Biochemist: The target is the CRISPR type III-B/RAMP module-associated protein Cmr5, from Bacteroidota.

Target sequence: MVTEEEKEEISKKVSFDFEKLKGFISENEDFVKKDASAGIFSLGVLVHLVFSMQQANLGSTPFEKKLKGLHIASRDVERIYTEAVEKINQYSYQNTYKDLREFIADKLSTHKKEIEKMSNQEISFNFVCGLELGRKFKS

Starting minibinder: MKKEELEKILKEKAKKSPSSIEQKYRLVAADYFVEVVEKKGGNLDDIDLEDKDLKHAVKGYVFLSGLKDMDPKELREKVKKILE

Computed backbone of the complex, before any changes:
């Protein structure tokens, strides 16, 4: 049985405020300095939400285990995006994170050539920052 | 400070992280920070404090290390604290 206190706790863990993310990116151009970086950072935020969603609903984070680490290359970016979206759809959160998902897709497609030229270090860095800072953008 | 010394210091600090996941975050941030210093000539002391890539690397490392404030005017002092 899920209590009202448990429902509220779950809701807080999986909540997201897209305006907070956009505000953060705008206020921190020296941190998230270009649109390709913003796309990868935001992908990290989306993946954080998948981890939160899985933790809240399953008590574990199988997507985190599947990633096997935090060092990713440019060739992994589209795959991680696709897999994250599949998990969101699997748990019926596709409308909750729609604006974030579309923002990421736009940045990744628009800046694909730039992303392909980024070092693994820069890609991993932006992704991990999004993973860690994703909790800041909850409602 | 040369990039090789920076790399050694950051990796030693990462080994002292309280958890495996925090160590992984710090290593990712360290790798990027070292790459930025290398691309800018290999010596941290010669890089302009207003350099956008340096700010990016340092600010991210600060966030991932649990330090919440990023004050550009204190950038050099924050770098010293990271390296202590």
């Amino acid at each position: 049985m899920v209590t009202e206190e448990e429902k509220e706790e779950i809701s807080k863990k999986v909540s997201f405020d897209f305006e907070k993310l956009k505000g953060f990116i705008s206020e921190n151009e020296d941190f998230v300095k270009k649109d390709a970086s913003a796309g990868i950072f935001s992908l990290g935020v989306l993946v954080h939400l998948v981890f939160s969603m899985q933790q809240a609903n399953l008590g574990s984070t199988p997507f985190e285990k599947k990633l096997k680490g935090l060092h990713i290359a440019s060739r992994d970016v589209e795959r991680i995006y696709t897999e994250a979206v599949e998990k969101i759809n699997q748990y019926s959160y596709q409308n909750t994170y729609k604006d974030l998902r579309e923002f990421i897709a736009d940045k990744l497609s628009t800046h694909k050539k730039e992303i392909e030229k980024m070092s693994n270090q820069e890609i991993s860095f932006n992704f991990v920052c999004g993973l860690e800072l994703g909790r800041k953008f909850k409602s | 400070m040369k990039k090789e010394e920076l790399e050694k210091i950051l990796k030693e600090k990462a080994k002292k992280s309280p958890s495996s996941i925090e160590q992984k975050y710090r290593l990712v941030a360290a790798d990027y920070f070292v790459e930025v210093v290398e691309k800018k000539g290999g010596n941290l002391d010669d890089i302009d404090l207003e350099d956008k890539d340096l700010k990016h690397a340092v600010k991210g490392y600060v966030f991932l290390s649990g330090l919440k404030d990023m004050d550009p005017k204190e950038l050099r002092e924050k770098v010293k604290k990271i390296l202590e």

Structural biologist: Every structure and binding outcome we discuss is computed rather than measured.

Biochemist: The first candidate is D31W. Asp31, on the binder's second helix, only grazes target His71 and Gln121. Is binding worse or better with tryptophan?

Structural biologist: Worse, in the prediction. Trp31 rests against target His71, Asn120 and Gln121, but binder Val28 loses His71. The ring may displace a more useful contact, so the starting sequence remains the working design.

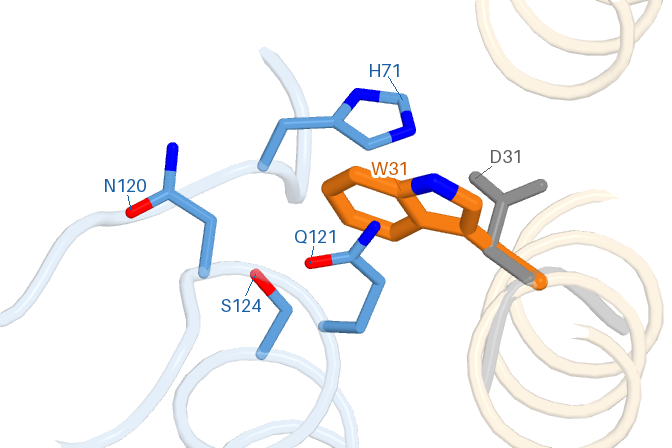
D31W beside target His71, Asn120 and Gln121, with the old side chain gray, the new one orange and target residues blue. Here and below, any dashes link polar atoms that lie close in one sampled model; the text follows the consensus of the predictions, so the two can differ.

Biochemist: On the same helix, Ile21 just brushes target Leu70. Does I21F reduce the binder's affinity?

Structural biologist: No, predicted affinity increases. Phe21 lies against target Glu132, and binder Asp31 gains a hydrogen bond to target His71. The larger ring probably reaches surface that isoleucine cannot. I21F joins the working design.

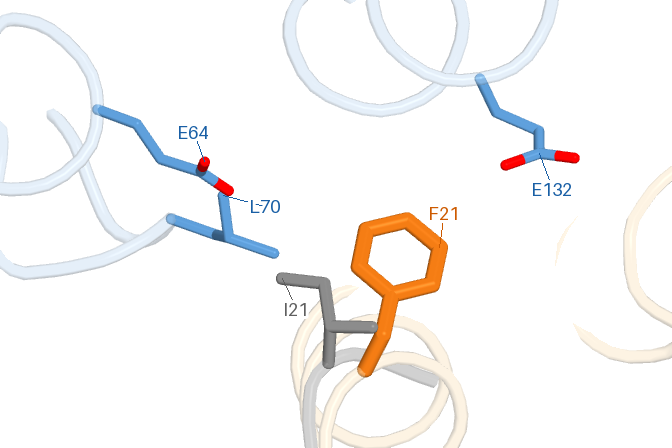
I21F with target Glu64, Leu70 and Glu132.

Biochemist: On the binder's third helix, Lys55 has no steady partner, while Leu64 meets target Phe31, Cys129 and Leu133. Would you call K55R/L64V a stronger or weaker binder?

Structural biologist: Weaker, as modelled. Arg55 forms a salt bridge with target Asp30, but Val64 exchanges target Phe31 and Leu133 for Glu132. Lost hydrophobic packing may outweigh the new bridge, though the substitutions aren't separated.

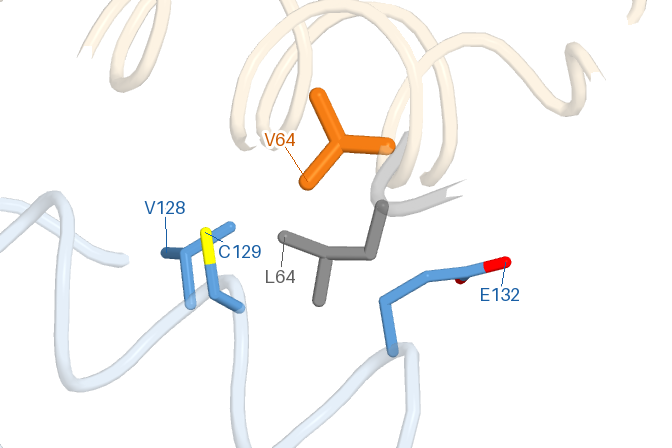
L64V near target Val128, Cys129 and Glu132, with the old binder laid onto the new pose.

Biochemist: Binder Lys24 skims target Leu70, and binder Asp53 makes a salt bridge with target Lys33. Is binding worse or better with K24M/D53W?

Structural biologist: Far worse by prediction, with no reliable bound arrangement. Removing the salt bridge is a plausible cause, but I can't exclude a cost from Met24.

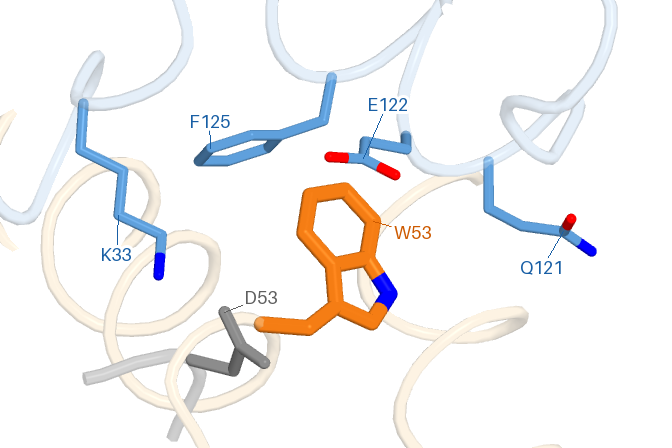
D53W with target Lys33, Gln121, Glu122 and Phe125.

Biochemist: Does L64D reduce affinity? It replaces the leucine lying against target Phe31, Cys129 and Leu133.

Structural biologist: Yes, computed affinity drops sharply, and the binder's placement becomes uncertain. A carboxylate is probably costly to bury in that hydrophobic patch, especially near the target's negatively charged Glu132.

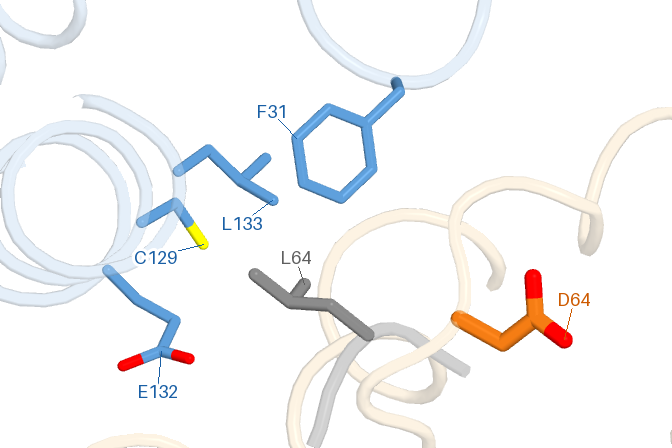
L64D laid onto the earlier pose, near target Phe31, Cys129, Glu132 and Leu133.

Biochemist: Binder His56 hydrogen-bonds to the backbone of target Asp30 and Phe31, and contacts both residues and Lys33. Binder Lys78, on the fourth helix, has no lasting target contact. Would H56G/K78I be stronger or weaker?

Structural biologist: Stronger, as predicted, and both substitutions are carried forward. Gly56 makes a backbone-to-backbone hydrogen bond with target Asp30, while Ile78 still has no steady partner. Removing the histidine may let that target loop settle more comfortably, but neither change can take sole credit.

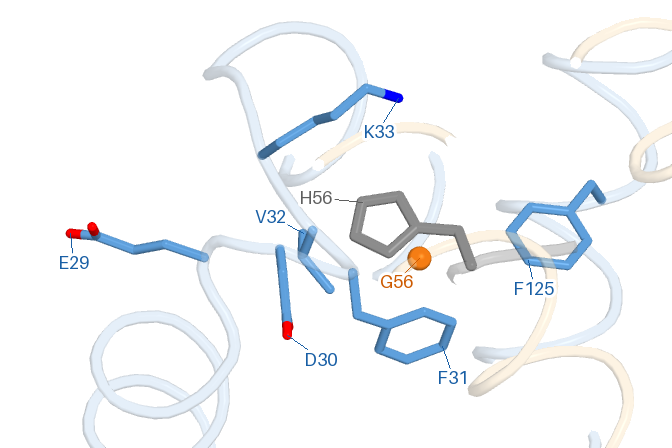
H56G beside target Asp30, Phe31, Lys33 and Phe125.

Biochemist: Binder Val28 sits against target His71, Ser124, Phe125 and Val128, and binder Tyr32 against target Gln121, Glu122 and Phe125. Is binding worse or better with V28Y/Y32Q?

Structural biologist: Much worse, and the prediction offers no dependable complex. Tyrosine may crowd position 28 while glutamine removes aromatic packing at 32. Either could be responsible.

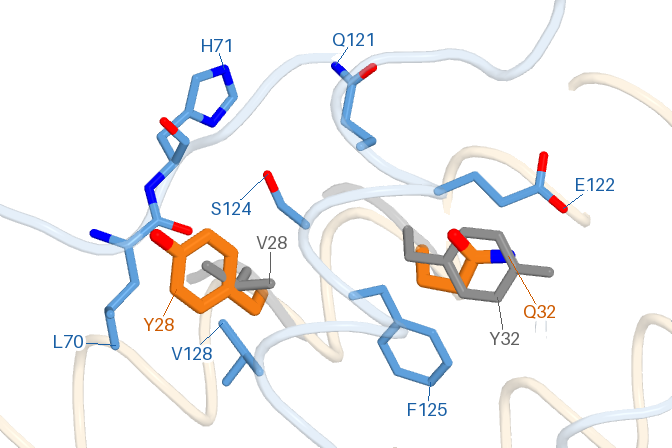
V28Y/Y32Q with target His71, Gln121, Glu122, Ser124, Phe125 and Val128.

Biochemist: V28I adds a single carbon to that valine, amid the same target neighbors. Does it reduce affinity?

Structural biologist: No, modelled affinity seems steady. Ile28 keeps those neighbors and adds target Leu70, while binder Glu35 loses its packing against target Gln121. The changes may cancel, and the working design keeps valine.

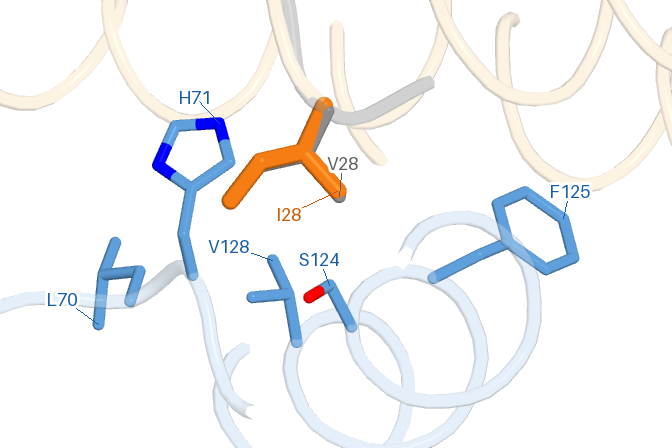
V28I among target Leu70, His71, Ser124, Phe125 and Val128.

Biochemist: Next door, binder Ala29 hardly reaches target Phe125. Would A29L make a stronger or weaker binder?

Structural biologist: Stronger, by computation. Leu29 packs against Phe125, probably filling space that alanine leaves empty. Contacts shift around it: binder Phe21, Lys24 and Val28 gain target Leu70 as binder Tyr25 loses it, and Val28 gives up Phe125. A29L enters the working design.

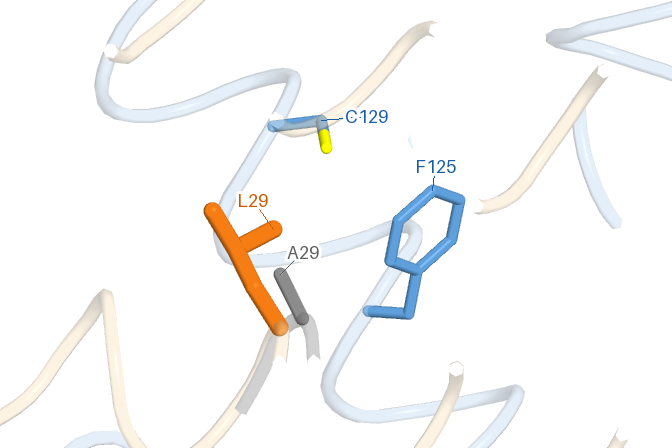
A29L with target Phe125 and Cys129.

Biochemist: Binder Tyr32 now hydrogen-bonds to target Lys33, besides covering Gln121, Glu122 and Phe125. Is binding worse or better with Y32R?

Structural biologist: Far worse in the model, which cannot place the binder with confidence. Arginine might seem suited to target Glu122, but it gives up the aromatic ring and could repel target Lys33.

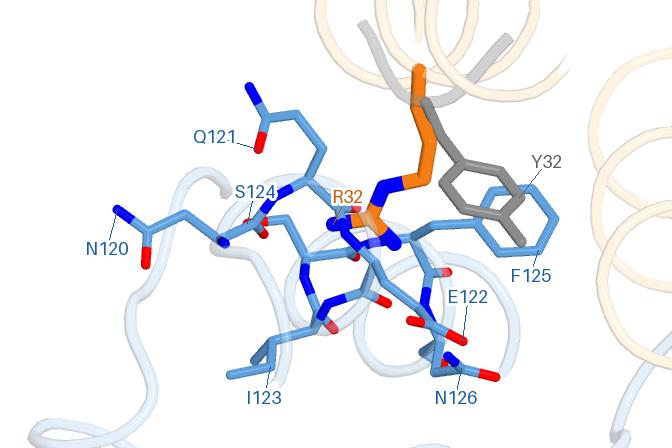
Y32R laid onto the earlier pose, near target Gln121, Glu122 and Phe125.

Biochemist: Binder Lys55 now grazes target Asp30, and binder Leu64 contacts target Cys129, Glu132 and Leu133. Does K55N/L64G reduce affinity?

Structural biologist: Yes, predicted affinity decreases. Asn55 remains marginal at Asp30, and Gly64 keeps only a faint contact with Glu132. Losing leucine's packing seems the likelier cause, and glycine may also loosen the helix, though neither substitution is isolated.

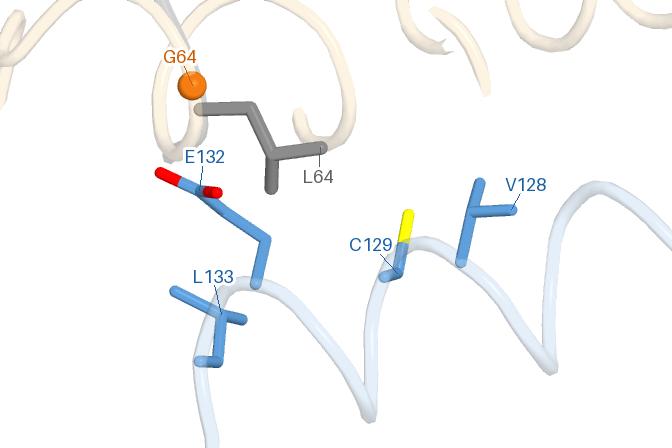
L64G with target Val128, Cys129, Glu132 and Leu133.

Biochemist: Binder Asp31 hydrogen-bonds to target His71, while binder Gly56 lightly touches target Asp30, Phe31 and Phe125. Would you call D31T/G56N stronger or weaker?

Structural biologist: Much weaker, as computed. Thr31 loses the His71 bond and only brushes target Gln121. Asn56 bonds to the target's Phe31 backbone and meets Phe31 and Phe125, but binder Tyr32 loses its bond to target Lys33. Either substitution may disrupt more than it adds.

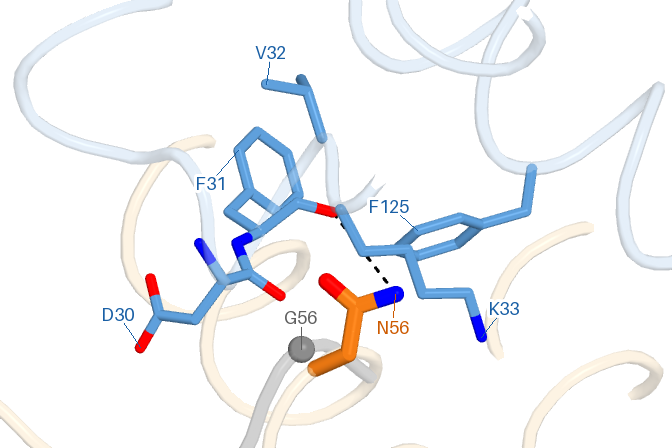
G56N beside target Asp30, Phe31, Lys33 and Phe125.

Biochemist: Binder Val28 currently nestles among target Leu70, His71, Ser124 and Val128. Is binding worse or better with V28M?

Structural biologist: Predicted binding is far worse. Met28 loses target Val128, binder Lys24 leaves target Leu70, and the hydrogen bonds from binder Asp31 and Tyr32 disappear. The longer side chain may shift how the whole helix sits.

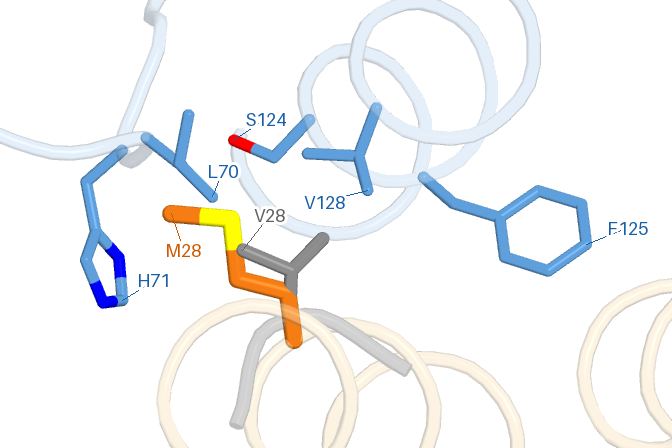
V28M among target Leu70, His71, Ser124 and Val128.

Biochemist: Does V28L, replacing the same valine in the same pocket, reduce affinity?

Structural biologist: Yes, modelled affinity falls steeply. Leu28 loses target Ser124, and binder Lys24, Asp31 and Tyr32 suffer the same losses as with methionine. Leucine branches farther from the backbone than valine, which suggests that shape matters here as well as hydrophobicity.

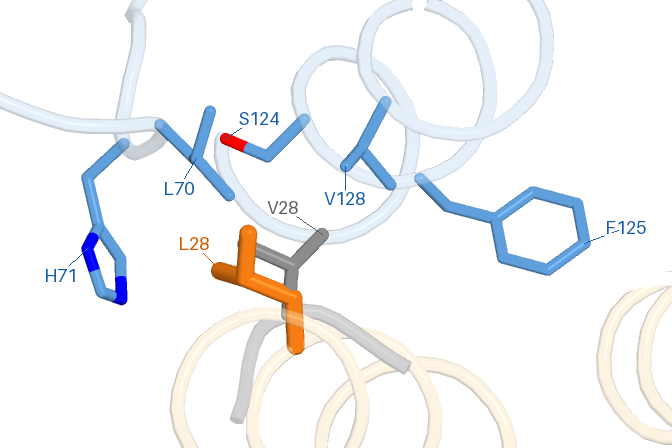
V28L among target Leu70, His71, Ser124 and Val128.

Biochemist: Y32E replaces the tyrosine that bonds to target Lys33 and lies over Gln121, Glu122 and Phe125. Would the result be stronger or weaker?

Structural biologist: Much weaker by prediction, with no trustworthy binding geometry. Glutamate could pair with Lys33, but might repel Glu122. Since both charges fare badly here, losing the ring is the simplest shared explanation.

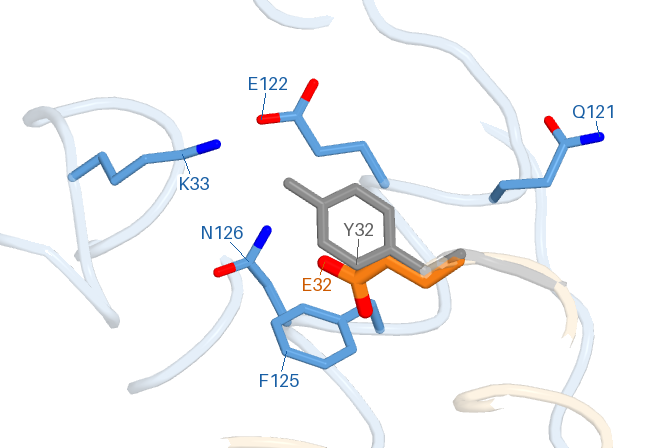
Y32E laid onto the earlier pose, near target Lys33, Gln121, Glu122 and Phe125.

Biochemist: Binder Gly56 makes only glancing contact with target Asp30, Phe31 and Phe125. Is binding worse or better with G56F?

Structural biologist: Far worse, as modelled. Phe56 does engage target Phe31, Phe125 and Asn126. However, binder Tyr32 loses its bond to target Lys33, and binder Lys24 and Lys59 lose packing against target Leu70 and Asp30, respectively. The ring may act as a wedge between the proteins.

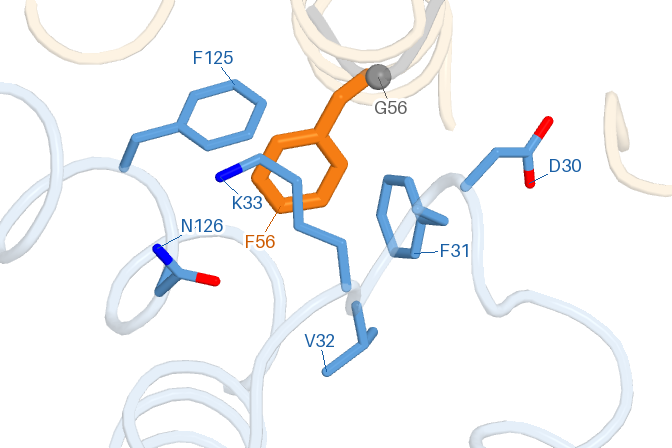
G56F with target Asp30, Phe31, Lys33, Phe125 and Asn126.

Biochemist: Binder Ala57 skims target Phe125, and binder Val28 still meets target Leu70, His71, Ser124 and Val128. Does V28I/A57G reduce affinity?

Structural biologist: Yes, expected affinity drops greatly, and no convincing complex emerges. Glycine may destabilize the third helix. But isoleucine's neutral result comes from a design without Leu29, so I can't assume it is harmless now.

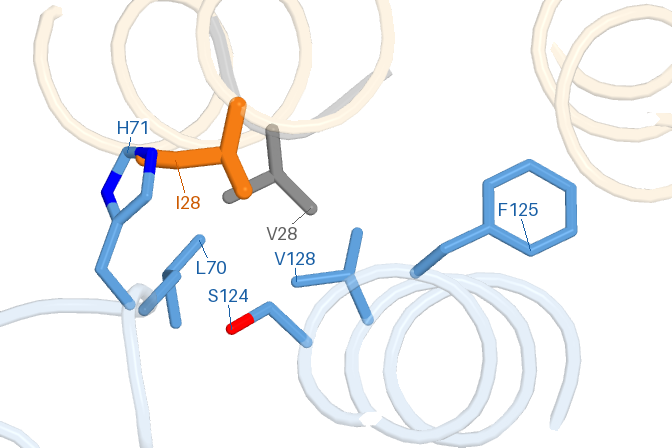
V28I laid onto the earlier pose, near target Leu70, His71, Ser124 and Val128.

Biochemist: V28I/K55E changes that same valine along with the lysine grazing target Asp30. Would you call it stronger or weaker?

Structural biologist: Much weaker, in the prediction. Ile28 keeps valine's partners, but Glu55 puts a negative charge beside Asp30. Binder Asp31 and Tyr32 lose their hydrogen bonds, and binder Lys24 loses target Leu70. Charge repulsion and extra bulk at 28 could both contribute.

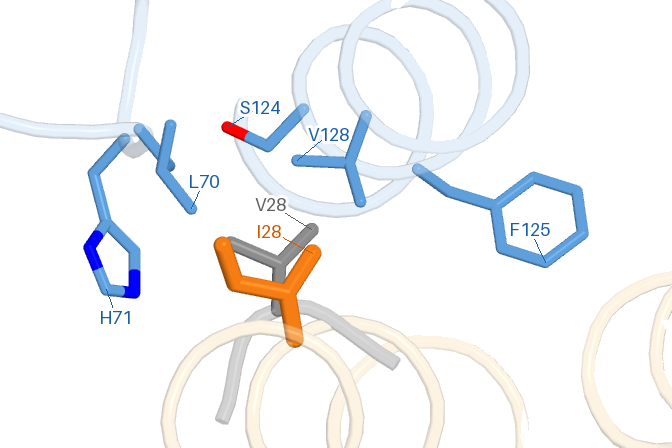
V28I with target Leu70, His71, Ser124, Phe125 and Val128.

Biochemist: V28A shortens the side chain lying among target Leu70, His71, Ser124 and Val128. Is binding worse or better?

Structural biologist: Computed binding is far worse. Ala28 scarcely reaches His71 and Val128 and loses the others, probably leaving the pocket underfilled.

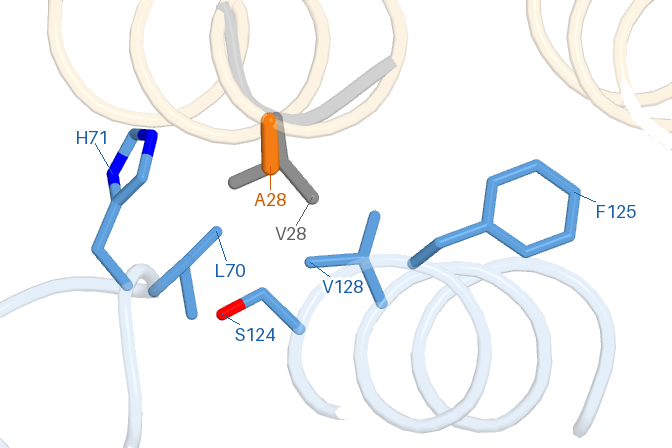
V28A among target Leu70, His71, Ser124 and Val128.

Biochemist: Which design comes out best overall?

Structural biologist: The one carrying I21F/A29L/H56G/K78I. It is predicted to bind far better than the starting design, with a confidently modelled interface.

Final sequence: MKKEELEKILKEKAKKSPSSFEQKYRLVLADYFVEVVEKKGGNLDDIDLEDKDLKGAVKGYVFLSGLKDMDPKELREIVKKILE

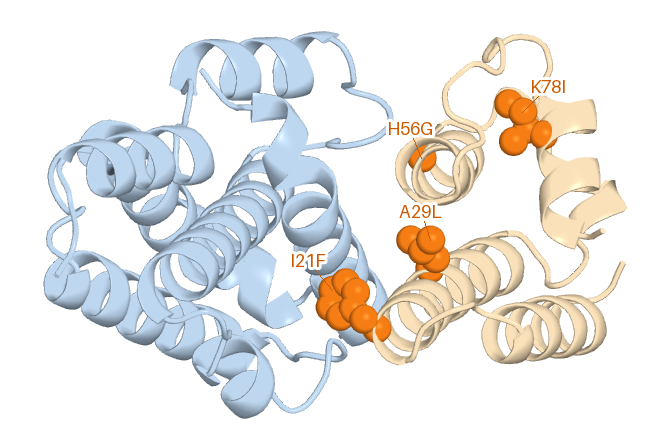
The final complex, with the target pale blue, the binder pale orange and side chains that differ from the start as orange spheres.

Biochemist: So what does this target want from a binder?

Structural biologist: The predictions favor closely fitted hydrophobic side chains on two helices. On the binder's second helix, aromatic Phe21 covers target Leu70, Leu131 and Glu132, and Tyr25 meets target Val128 and Glu132. Compact Val28 fills the pocket by target His71, while Leu29 and aromatic Tyr32 share target Phe125. On the third helix, Phe63 and Leu64 cover the target patch around Phe24, Phe31, Cys129 and Leu133.

Around that core, they favor matched polar partners: binder Asp31 with target His71, binder Glu35 with target Ser119, binder Tyr32 and Asp53 with target Lys33, and binder Lys59 with target Asp30. Glycine suits binder position 56, although its gain comes paired with K78I.

They argue against shrinking or lengthening binder Val28, with isoleucine at best neutral. They also disfavor a charge in place of Tyr32, a small or acidic residue at 64, bulky rings at 31 or 56, and possibly an acid at 55. Extra bulk seems to help where it fills a gap, and to hurt where it unseats the neighboring contacts.